The target is the NrdH-redoxin from Thermoplasmata, possibly one domain of a longer sequence.

Target sequence: MLRTDEVLSAKPLGEDGFSTGSSKVVIYTSEGCPWCARTKQYLKSKGVSFKEINVSKNPAAIQDMIRVSGQTGTPVTVIKGQAVVGFDTARLDALLG

Starting antibody, VH and VL: VH: QVQLVESGAEVKKPGSSVKVSCKASGGSFSFSNISWVRQAPGRGLEWMGRFDSNFGAANYAQNFPGRVTITADKSTSTVYMELRSLTSDDTAVYYCARLGNPLGFDVWGQGTMVTVSS VL: AIRMTQSPSTLSASVGDRVTITCRASQTIENYLAWYQQKPGKAPKLLIYDASNLQSGVPSRFSGSGSGTEFTLTISSLQPDDFATYYCQQENYLSPSTFGQGTRLEIK

Co-folded model of the target and the binder:
């Protein structure tokens, strides 16, 4: 269960570092995760650019995902430093908007 | 190519339980979101519940209150559905199905017939 | 739980006919709806996902449309292989999934 008082800032993963990273969207995914695929599809349908971190291919990122979301499941979408756990279009829209 | 293979047909008495297995095989990925769907003879499809290994949670249909448990063994790529307190109304074919990419049940098991009779 | 209601329950049609099956949700499900075909003794087969996207390997005479609470499955020119029972299904991340009651498509 995600603790609401522990929403952490997202780490920008842009190639230029910190120049304009405040608008970056990061999604943590795992292999064979259908709701991860749907979340990416939803972000693409909204014209949102995002960086994908597949924790099955990059296990070191699991600790970062737990830090920002308070739990171990995927997907986790980080927008404006706030983690959205699972496929939650209402919360995604609120943070994109 | 992902395949779902279910355990064999079962004949059960009222009041007993049944546990059906669903083993995923094929490719490097086995399963992550498996639902159980049943179909009584001549009737429609009825969703029973799911297990999502990516999120580590199970969800159940409300019309089976306290009677269904879905568990998984990742080491054997097998999902189990246990239905307790059987009645003749539980006679049905029980399917497992994978939630695919991006969504929809794109792979189904062959179905397991469970017959409940005295 | 979200109730899915299909109409008609049974449909008789001839080869070459255009057929339309409808599915209504008791509340909005956006476009998170799938259609399945099932023949006797077989597992269901996915036809359409996300209301309108054709699954790989499904003939192009099948199409889906709709959003919100009203959805349709259309077969533009019915073939002998299409006589089957059809189901709609809503899928949701955190709440139970539900199927419509089915539409049996029979040869006239």
């Amino acid at each position: 269960m995600l603790r609401t008082d522990e929403v952490l800032s997202a780490k920008p993963l842009g190639e230029d570092g910190f120049s304009t990273g405040s608008s970056k969207v990061v999604i943590y995914t795992s292999e064979g995760c259908p709701w991860c695929a749907r979340t990416k599809q939803y972000l693409k349908s909204k014209g949102v650019s995002f960086k994908e971190i597949n924790v099955s291919k990059n296990p070191a990122a699991i600790q970062d995902m737990i830090r920002v979301s308070g739990q171990t499941g995927t997907p986790v979408t980080v927008i404006k430093g706030q983690a959205v756990v699972g496929f939650d279009t209402a919360r995604l829209d609120a943070l994109l908007g | 190519q992902v395949q779902l293979v279910e355990s064999g047909a079962e004949v059960k008495k009222p009041g007993s339980s049944v546990k059906v297995s669903c083993k995923a095989s094929g490719g490097s990925f086995s399963f992550s979101n498996i639902s159980w769907v049943r179909q009584a003879p001549g009737r429609g499809l009825e969703w029973m519940g799911r297990f999502d290994s990516n999120f580590g949670a199970a969800n159940y249909a409300q019309n089976f209150p306290g009677r269904v448990t879905i568990t998984a063994d990742k080491s054997t790529s097998t999902v189990y559905m246990e239905l307790r307190s059987l009645t003749s109304d539980d006679t049905a074919v029980y399917y497992c199905a994978r939630l695919g990419n991006p969504l929809g049940f794109d792979v189904w098991g062959q179905g397991t017939m469970v017959t409940v009779s005295s | 739980a979200i109730r899915m209601t299909q109409s008609p329950s049974t449909l008789s049609a001839s080869v070459g006919d255009r057929v339309t099956i409808t599915c209504r949700a008791s509340q909005t499900i956006e476009n998170y709806l799938a259609w399945y075909q099932q023949k006797p003794g077989k597992a269901p087969k996915l036809l359409i996902y996300d209301a309108s996207n054709l699954q790989s390997g499904v003939p192009s005479r099948f199409s889906g449309s709709g959003s919100g609470t009203e959805f349709t499955l259309t077969i533009s020119s019915l073939q002998p292989d299409d006589f089957a029972t059809y189901y709609c299904q809503q899928e949701n991340y955190l709440s139970p999934s539900t199927f419509g009651q089915g539409t049996r498509l029979e040869i006239k």

None of these binders has been made or tested in a laboratory; the structures and the effects on binding alike are computed predictions.

## VH Ser32Asp/VL Tyr32Phe

Residues are numbered sequentially along each chain. The starting antibody is the first baseline, and its placement on the target is not predicted with confidence, so what its side chains touch is unknown. In CDR-H1, Ser32Asp swaps a small polar residue for a negatively charged one. In CDR-L1, Tyr32Phe keeps the aromatic ring but removes its hydroxyl. Would one anticipate this double mutant to bind the target less well than the baseline?

Result: Yes, weaker binding is predicted, and the baseline stays as it was. The mutant's placement is uncertain too, so no contact explains the loss, and the two mutations cannot be told apart.

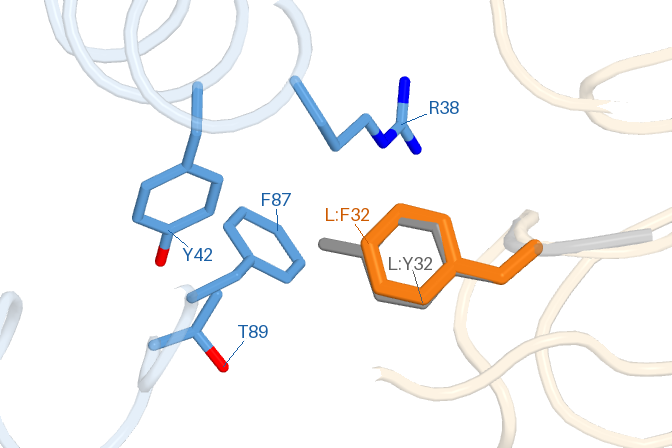
VL Tyr32Phe, with the old side chain in gray, the new one in orange and target residues Arg38, Tyr42, Phe87 and Thr89 in blue. Each close-up shows one of several predicted models, with close polar atoms joined by dashes; the description keeps to bonds found in a majority of the models.

## VH Asn33Val/VH Phe55Tyr/VL Tyr32Glu

Three mutations now go onto the same baseline, whose contacts remain unknown. Asn33Val in CDR-H1 replaces a polar side chain with a greasy one. Phe55Tyr in CDR-H2 adds a hydroxyl to an aromatic ring. Tyr32Glu in CDR-L1 exchanges an aromatic ring for a negative charge. What's the verdict?

Result: Unfavourable, with weaker binding predicted. The baseline is kept. Again there is no dependable placement to read, and any of the three could be responsible.

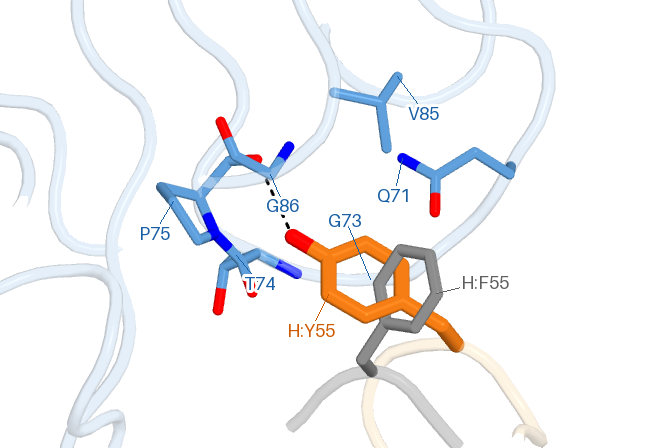
VH Phe55Tyr, drawn with target residues Gln71, Gly73, Thr74, Pro75, Val85 and Gly86.

## VH Asn54Asp/VL Glu91Arg

Both of these mutations alter charge. Asn54Asp, in CDR-H2, turns a neutral polar side chain into a negative one of similar size. Glu91Arg, in CDR-L3, turns a negative side chain into a positive one. The baseline's contacts at both positions are still unresolved. Give a verdict: tighter, looser or same binding?

Result: Looser, according to the prediction, so neither mutation is carried forward. The interface of the mutant is not confidently modelled, and the contacts cannot say which charge change matters.

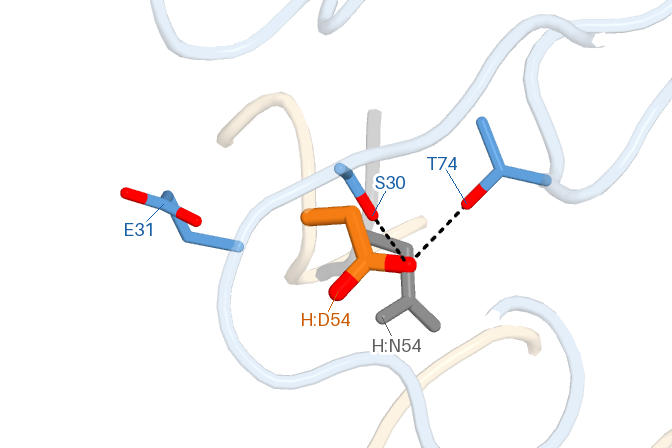
VH Asn54Asp, with the old binder laid onto the new pose and target residues Ser30, Glu31 and Thr74 drawn.

## VH Phe29Ser/VH Ser32Gly/VH Asn101Asp

All three mutations sit in VH. In CDR-H1, Phe29Ser removes a large aromatic side chain and Ser32Gly removes a small polar one. In CDR-H3, Asn101Asp introduces a negative charge. None of the old residues has a known partner on the target. How does this combination alter the interaction between binder and target?

Result: The interaction is predicted to be diminished, and the baseline stands. Losing the bulk of Phe29 is one possible cause, but with three simultaneous mutations and no trustworthy placement, that is only a suspicion.

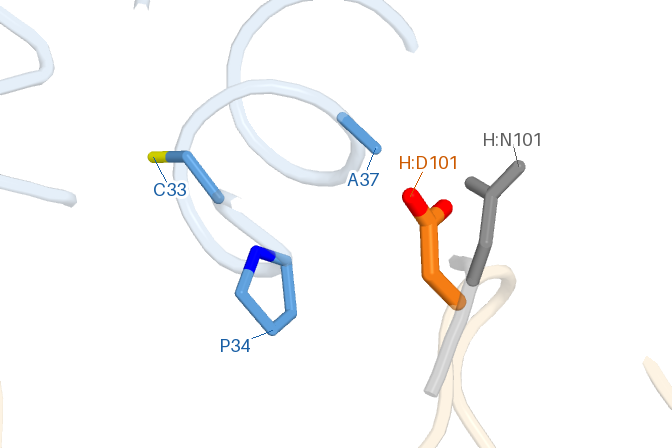
VH Asn101Asp, drawn with target residues Cys33, Pro34 and Ala37.

## VL Tyr32Asp

Here is a single mutation, in CDR-L1. Tyr32 is large, aromatic and mostly nonpolar; Asp is small and negatively charged. The baseline still offers no reliable view of what Tyr32 touches. Does the mutation compromise binding?

Result: Yes, binding is predicted to be compromised, and Tyr32 is retained. This time the loss belongs to one mutation. The likely reason is that the aromatic ring is useful here and a small charged group cannot replace it, although no confident contact confirms this.

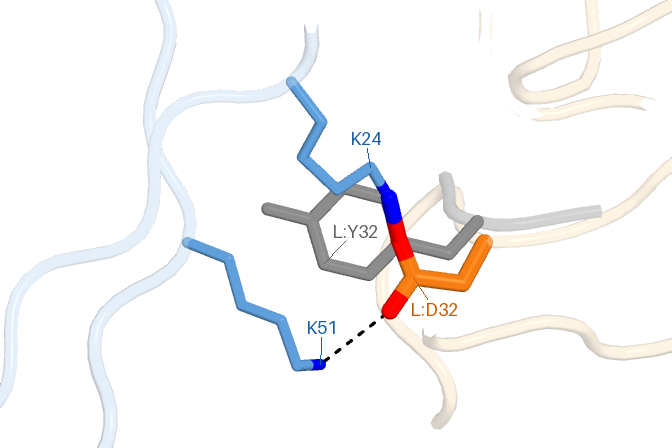
VL Tyr32Asp, with the old binder laid onto the new pose and target residues Lys24 and Lys51 drawn.

## VH Ser32Gly/VH Asn54Phe/VH Phe55Met

Ser32Gly returns, now in different company. In CDR-H2, Asn54Phe puts an aromatic ring where a polar side chain was, and the neighbouring Phe55Met trades a ring for a flexible, nonpolar chain. The old contacts of all three residues are unknown. Would one anticipate this mutant to bind less well than the baseline?

Result: No; much better binding is predicted, and all three mutations enter the new baseline. The interface can now be read. Phe54 lies against the target's Ser30, Gly32, Cys33 and Pro34, and its backbone hydrogen-bonds to the backbone of Thr74. Met55 rests on Gly73 and Thr74, while Gly32 of VH makes no lasting contact. Nonpolar side chains probably suit this surface better than Asn54 did, but the gain belongs to the set.

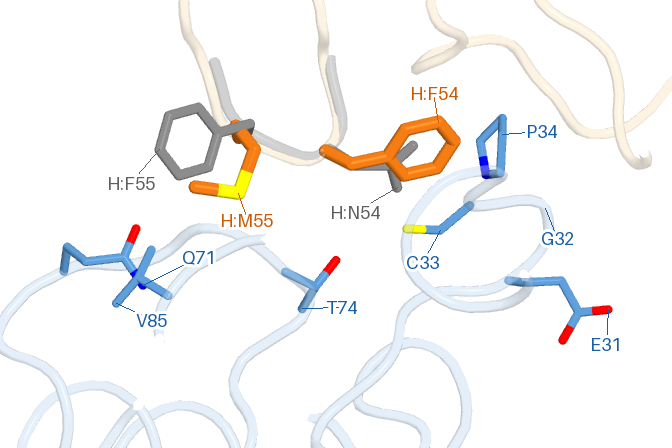
VH Asn54Phe and Phe55Met, drawn with target residues Glu31, Gly32, Cys33, Pro34, Gln71, Thr74 and Val85.

## VH Asp52Tyr/VH Phe54Val

The new baseline has contacts to lose. In CDR-H2, Asp52 only grazes the target's Trp35, whereas Phe54 covers Ser30, Gly32, Cys33 and Pro34 and holds Thr74 through its backbone. Asp52Tyr brings in a large aromatic residue; Phe54Val keeps a nonpolar side chain but a much smaller one. What's the verdict?

Result: Unfavourable, with far weaker binding predicted. The baseline keeps Asp52 and Phe54. The mutant has no confident placement. Valine may be too small to cover what Phe54 covers, though the change at Asp52 could contribute.

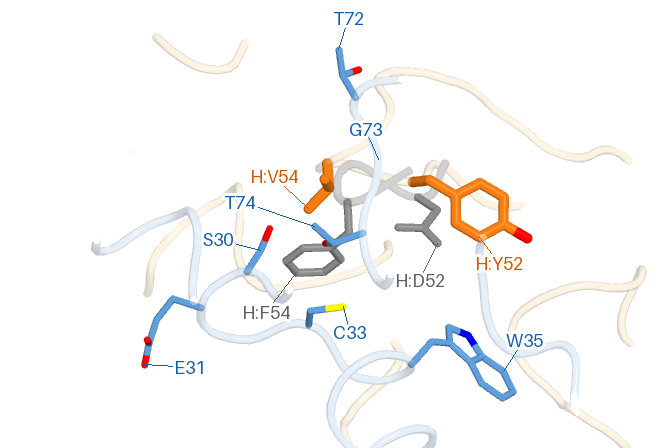
VH Phe54Val and Asp52Tyr, with the mutant laid onto the earlier pose and target residues Ser30, Glu31, Cys33, Trp35, Thr72, Gly73 and Thr74 drawn.

## VH Phe54Asp

Phe54 is now changed alone. It still lies over Ser30, Gly32, Cys33 and Pro34 of the target, with its backbone bonded to that of Thr74. Asp is smaller, carries a negative charge and has no ring. Tighter, looser or same binding?

Result: Looser, and by a large margin in the prediction, so Phe54 remains. The dependable interface disappears. With nothing else altered, the loss comes from this position. A likely reason is that a charged side chain makes a poor substitute for a broad nonpolar one.

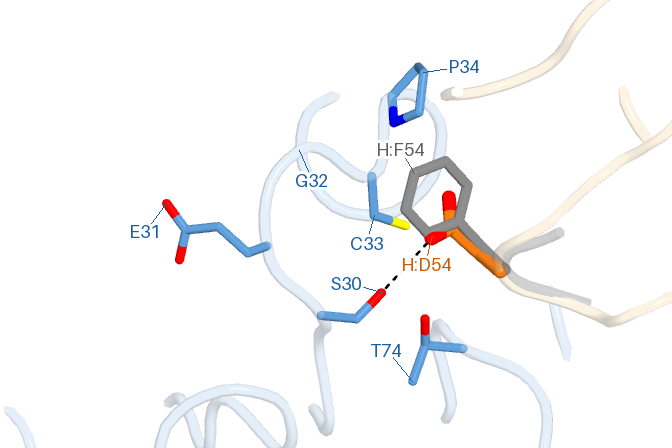
VH Phe54Asp, drawn with target residues Ser30, Glu31, Gly32, Cys33, Pro34 and Thr74.

## VH Asp52Glu/VH Phe54Tyr

These are gentler swaps at the same two positions. Asp52Glu keeps the negative charge on a longer side chain; Asp52 has only its slight touch on Trp35. Phe54Tyr keeps the ring that covers Ser30 to Pro34 but adds a hydroxyl. How does the pair alter the interaction?

Result: It is predicted to be greatly diminished, and the baseline is unchanged. No confident placement survives. The added hydroxyl may be unwelcome at a nonpolar contact, but the longer acid at position 52 is an equally open suspect.

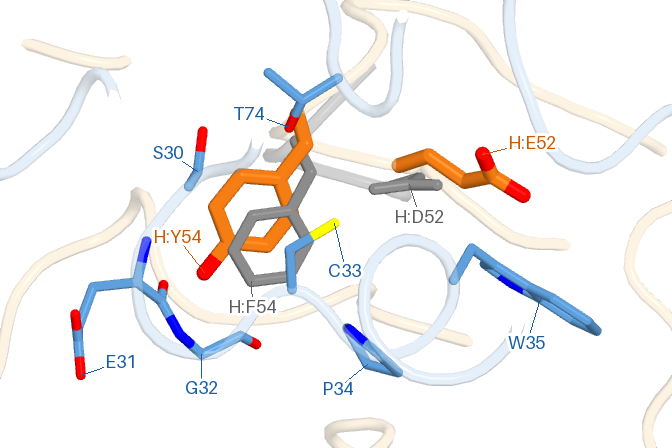
VH Phe54Tyr and Asp52Glu, drawn with target residues Ser30, Glu31, Gly32, Cys33, Pro34, Trp35 and Thr74.

## VH Pro102Gly

Attention moves to CDR-H3. Pro102 makes no lasting contact with the target. Replacing it with Gly removes the side chain and a rigid ring from the loop. Does this single mutation compromise binding?

Result: No; it is predicted to strengthen it, and Gly102 joins the baseline. Gly102 itself merely brushes the target's Arg38. The larger changes are nearby: VH Asn101 now rests against Ala37 and VL Tyr32 against Trp35, while VH Leu99 gives up its contact with Trp35. A more flexible loop may allow this rearrangement.

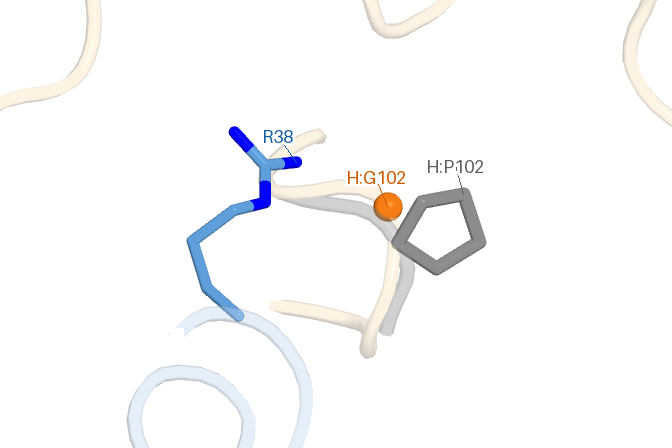
VH Pro102Gly, drawn with target residue Arg38.

## VH Asn101Arg/VL Tyr93Arg

Two arginines are introduced, one in each chain. In CDR-H3, Asn101 sits against the target's Ala37. In CDR-L3, Tyr93 lies against Trp35, Gly86 and Phe87. Each becomes a long, positively charged side chain. Would one anticipate the mutant to bind less well than the baseline?

Result: Yes, much weaker binding is predicted, and both original residues stay. The confident interface is lost. Tyr93 gives up an aromatic ring that faces two aromatic target residues, which probably hurts, but the share due to Asn101Arg is unknown.

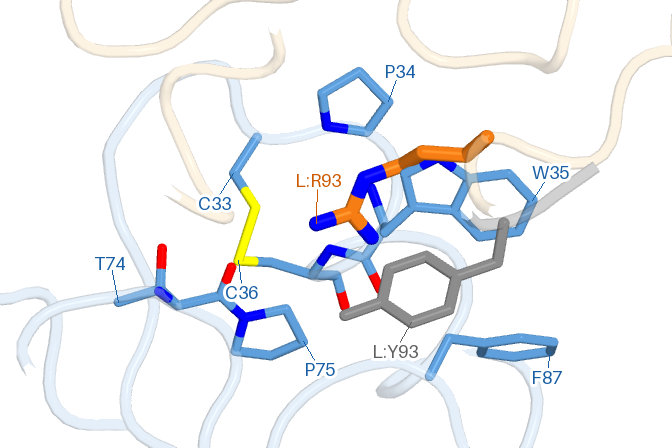
VL Tyr93Arg, with the mutant laid onto the earlier pose and target residues Cys33, Pro34, Trp35, Cys36, Thr74, Pro75 and Phe87 drawn.

## VH Ala57Thr/VL Leu94Asn

Neither old residue here has a steady contact with the target. Ala57Thr, in CDR-H2, adds a small polar group. Leu94Asn, in CDR-L3, replaces a nonpolar side chain with a polar one. What's the verdict?

Result: Favourable: binding is predicted to improve, and both mutations are carried forward. Yet Thr57 and Asn94 make no steady contact either. The contacts do not explain the gain, nor which mutation supplies it.

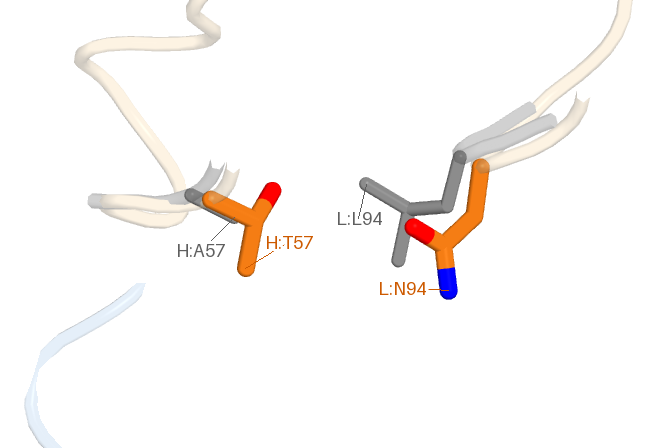
VH Ala57Thr and VL Leu94Asn, with no target residue close enough to be drawn.

## VH Leu103Phe/VL Asp50Tyr

Both positions meet the target's Arg38. Leu103, in CDR-H3, packs against Trp35 and Arg38; Asp50, in CDR-L2, forms a salt bridge with Arg38. Leu103Phe brings a bulkier aromatic side chain, and Asp50Tyr replaces the negative charge with a neutral ring. Tighter, looser or same binding?

Result: Looser, by a wide margin in the prediction. The baseline retains Leu103 and Asp50. No confident placement remains. Tyr carries no negative charge to pair with Arg38, which likely costs binding, but the bulk of Phe103 may also matter.

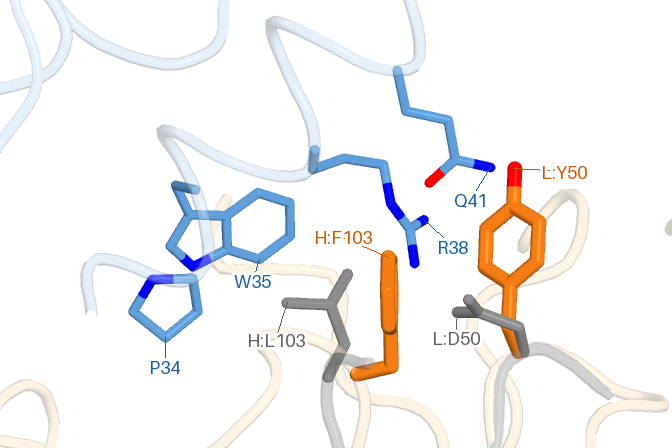
VH Leu103Phe and VL Asp50Tyr, with the mutant laid onto the earlier pose and target residues Pro34, Trp35, Arg38 and Gln41 drawn.

## VL Asp50Asn/VL Tyr93Phe

These VL mutations are small in size. Asp50Asn keeps nearly the same shape but removes the charge that pairs with the target's Arg38. Tyr93Phe keeps the ring that lies on Trp35, Gly86 and Phe87 but removes the hydroxyl. How does this pair alter the interaction?

Result: The interaction is predicted to be greatly diminished, so the baseline stands. The confident interface vanishes once more. Losing the charge opposite Arg38 is a plausible cause; whether the missing hydroxyl adds to it cannot be separated.

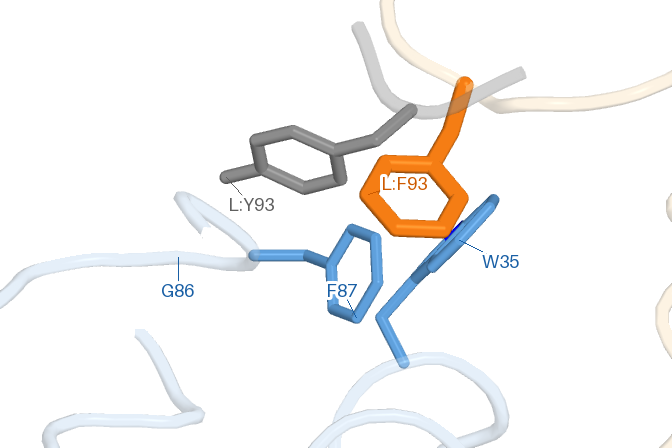
VL Tyr93Phe, with the mutant laid onto the earlier pose and target residues Trp35, Gly86 and Phe87 drawn.

## VH Asn33Val/VH Ala58Thr

Asn33Val reappears, this time on a very different baseline. Asn33, in CDR-H1, has only a fleeting touch on the target's Trp35, and Ala58, in CDR-H2, has no steady contact. The mutations make position 33 nonpolar and position 58 slightly larger and polar. Is binding compromised?

Result: No, it is predicted to be strengthened, and both mutations are adopted. Val33 now packs against Pro34, a sensible match of nonpolar groups. Met55 also gains contact with Gly86. Thr58 still has no steady partner, and its share of the gain is undetermined.

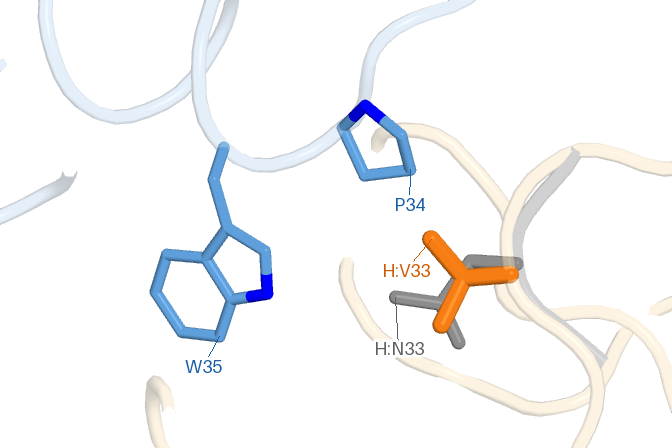
VH Asn33Val, drawn with target residues Pro34 and Trp35.

This mutant is the overall best, predicted to bind far better than the starting antibody, and its interface is modelled with confidence.

Final antibody, VH and VL: VH: QVQLVESGAEVKKPGSSVKVSCKASGGSFSFGVISWVRQAPGRGLEWMGRFDSFMGTTNYAQNFPGRVTITADKSTSTVYMELRSLTSDDTAVYYCARLGNGLGFDVWGQGTMVTVSS VL: AIRMTQSPSTLSASVGDRVTITCRASQTIENYLAWYQQKPGKAPKLLIYDASNLQSGVPSRFSGSGSGTEFTLTISSLQPDDFATYYCQQENYNSPSTFGQGTRLEIK

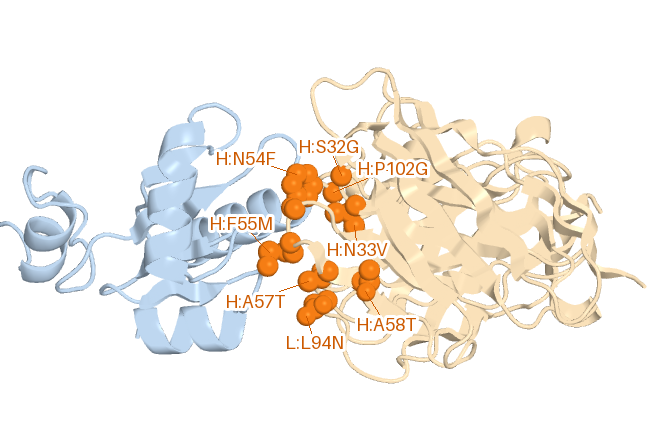
The whole final complex, with the target in pale blue, the binder in pale orange and the side chains that differ from the start as orange spheres.

## What this target wants from a binder

What do the predictions favor? First, a nonpolar VH surface over target residues Ser30 to Pro34. Phe54 is its centre: Asp alone is predicted to be very costly there, and Val and Tyr also fail, though each alongside a change at Asp52. A large aromatic side chain without a polar group looks best. Around it, Phe29 covers Glu31 and Gly32, Val33 and Leu99 meet Pro34, and Met55 reaches Gly73, Thr74, Val85 and Gly86.

Second, aromatic residues from VL around the target's Trp35 and Phe87. Tyr32 and Tyr93 both touch these two residues. At position 32, Asp alone weakens predicted binding, and acids are best avoided. At position 93, Arg and even Phe accompany large losses, but always with a second mutation, so keeping Tyr is the cautious choice.

Third, a negative charge for the target's Arg38. VL Asp50 supplies it, and both neutral replacements, Tyr and Asn, appear in much weaker mutants, again with partners. VH Leu103 adds nonpolar contact with Trp35 and Arg38; Phe there remains unproven, since it was tried only with Asp50Tyr.

In CDR-H3, Gly102 is favored over Pro on its own evidence, and Asn101 beside Ala37 is best left alone, as neither Asp nor Arg appears in a successful combination. Finally, the gains that came with Thr57, Thr58 and VL Asn94 are a reminder that a prediction can improve without a visible contact to explain it.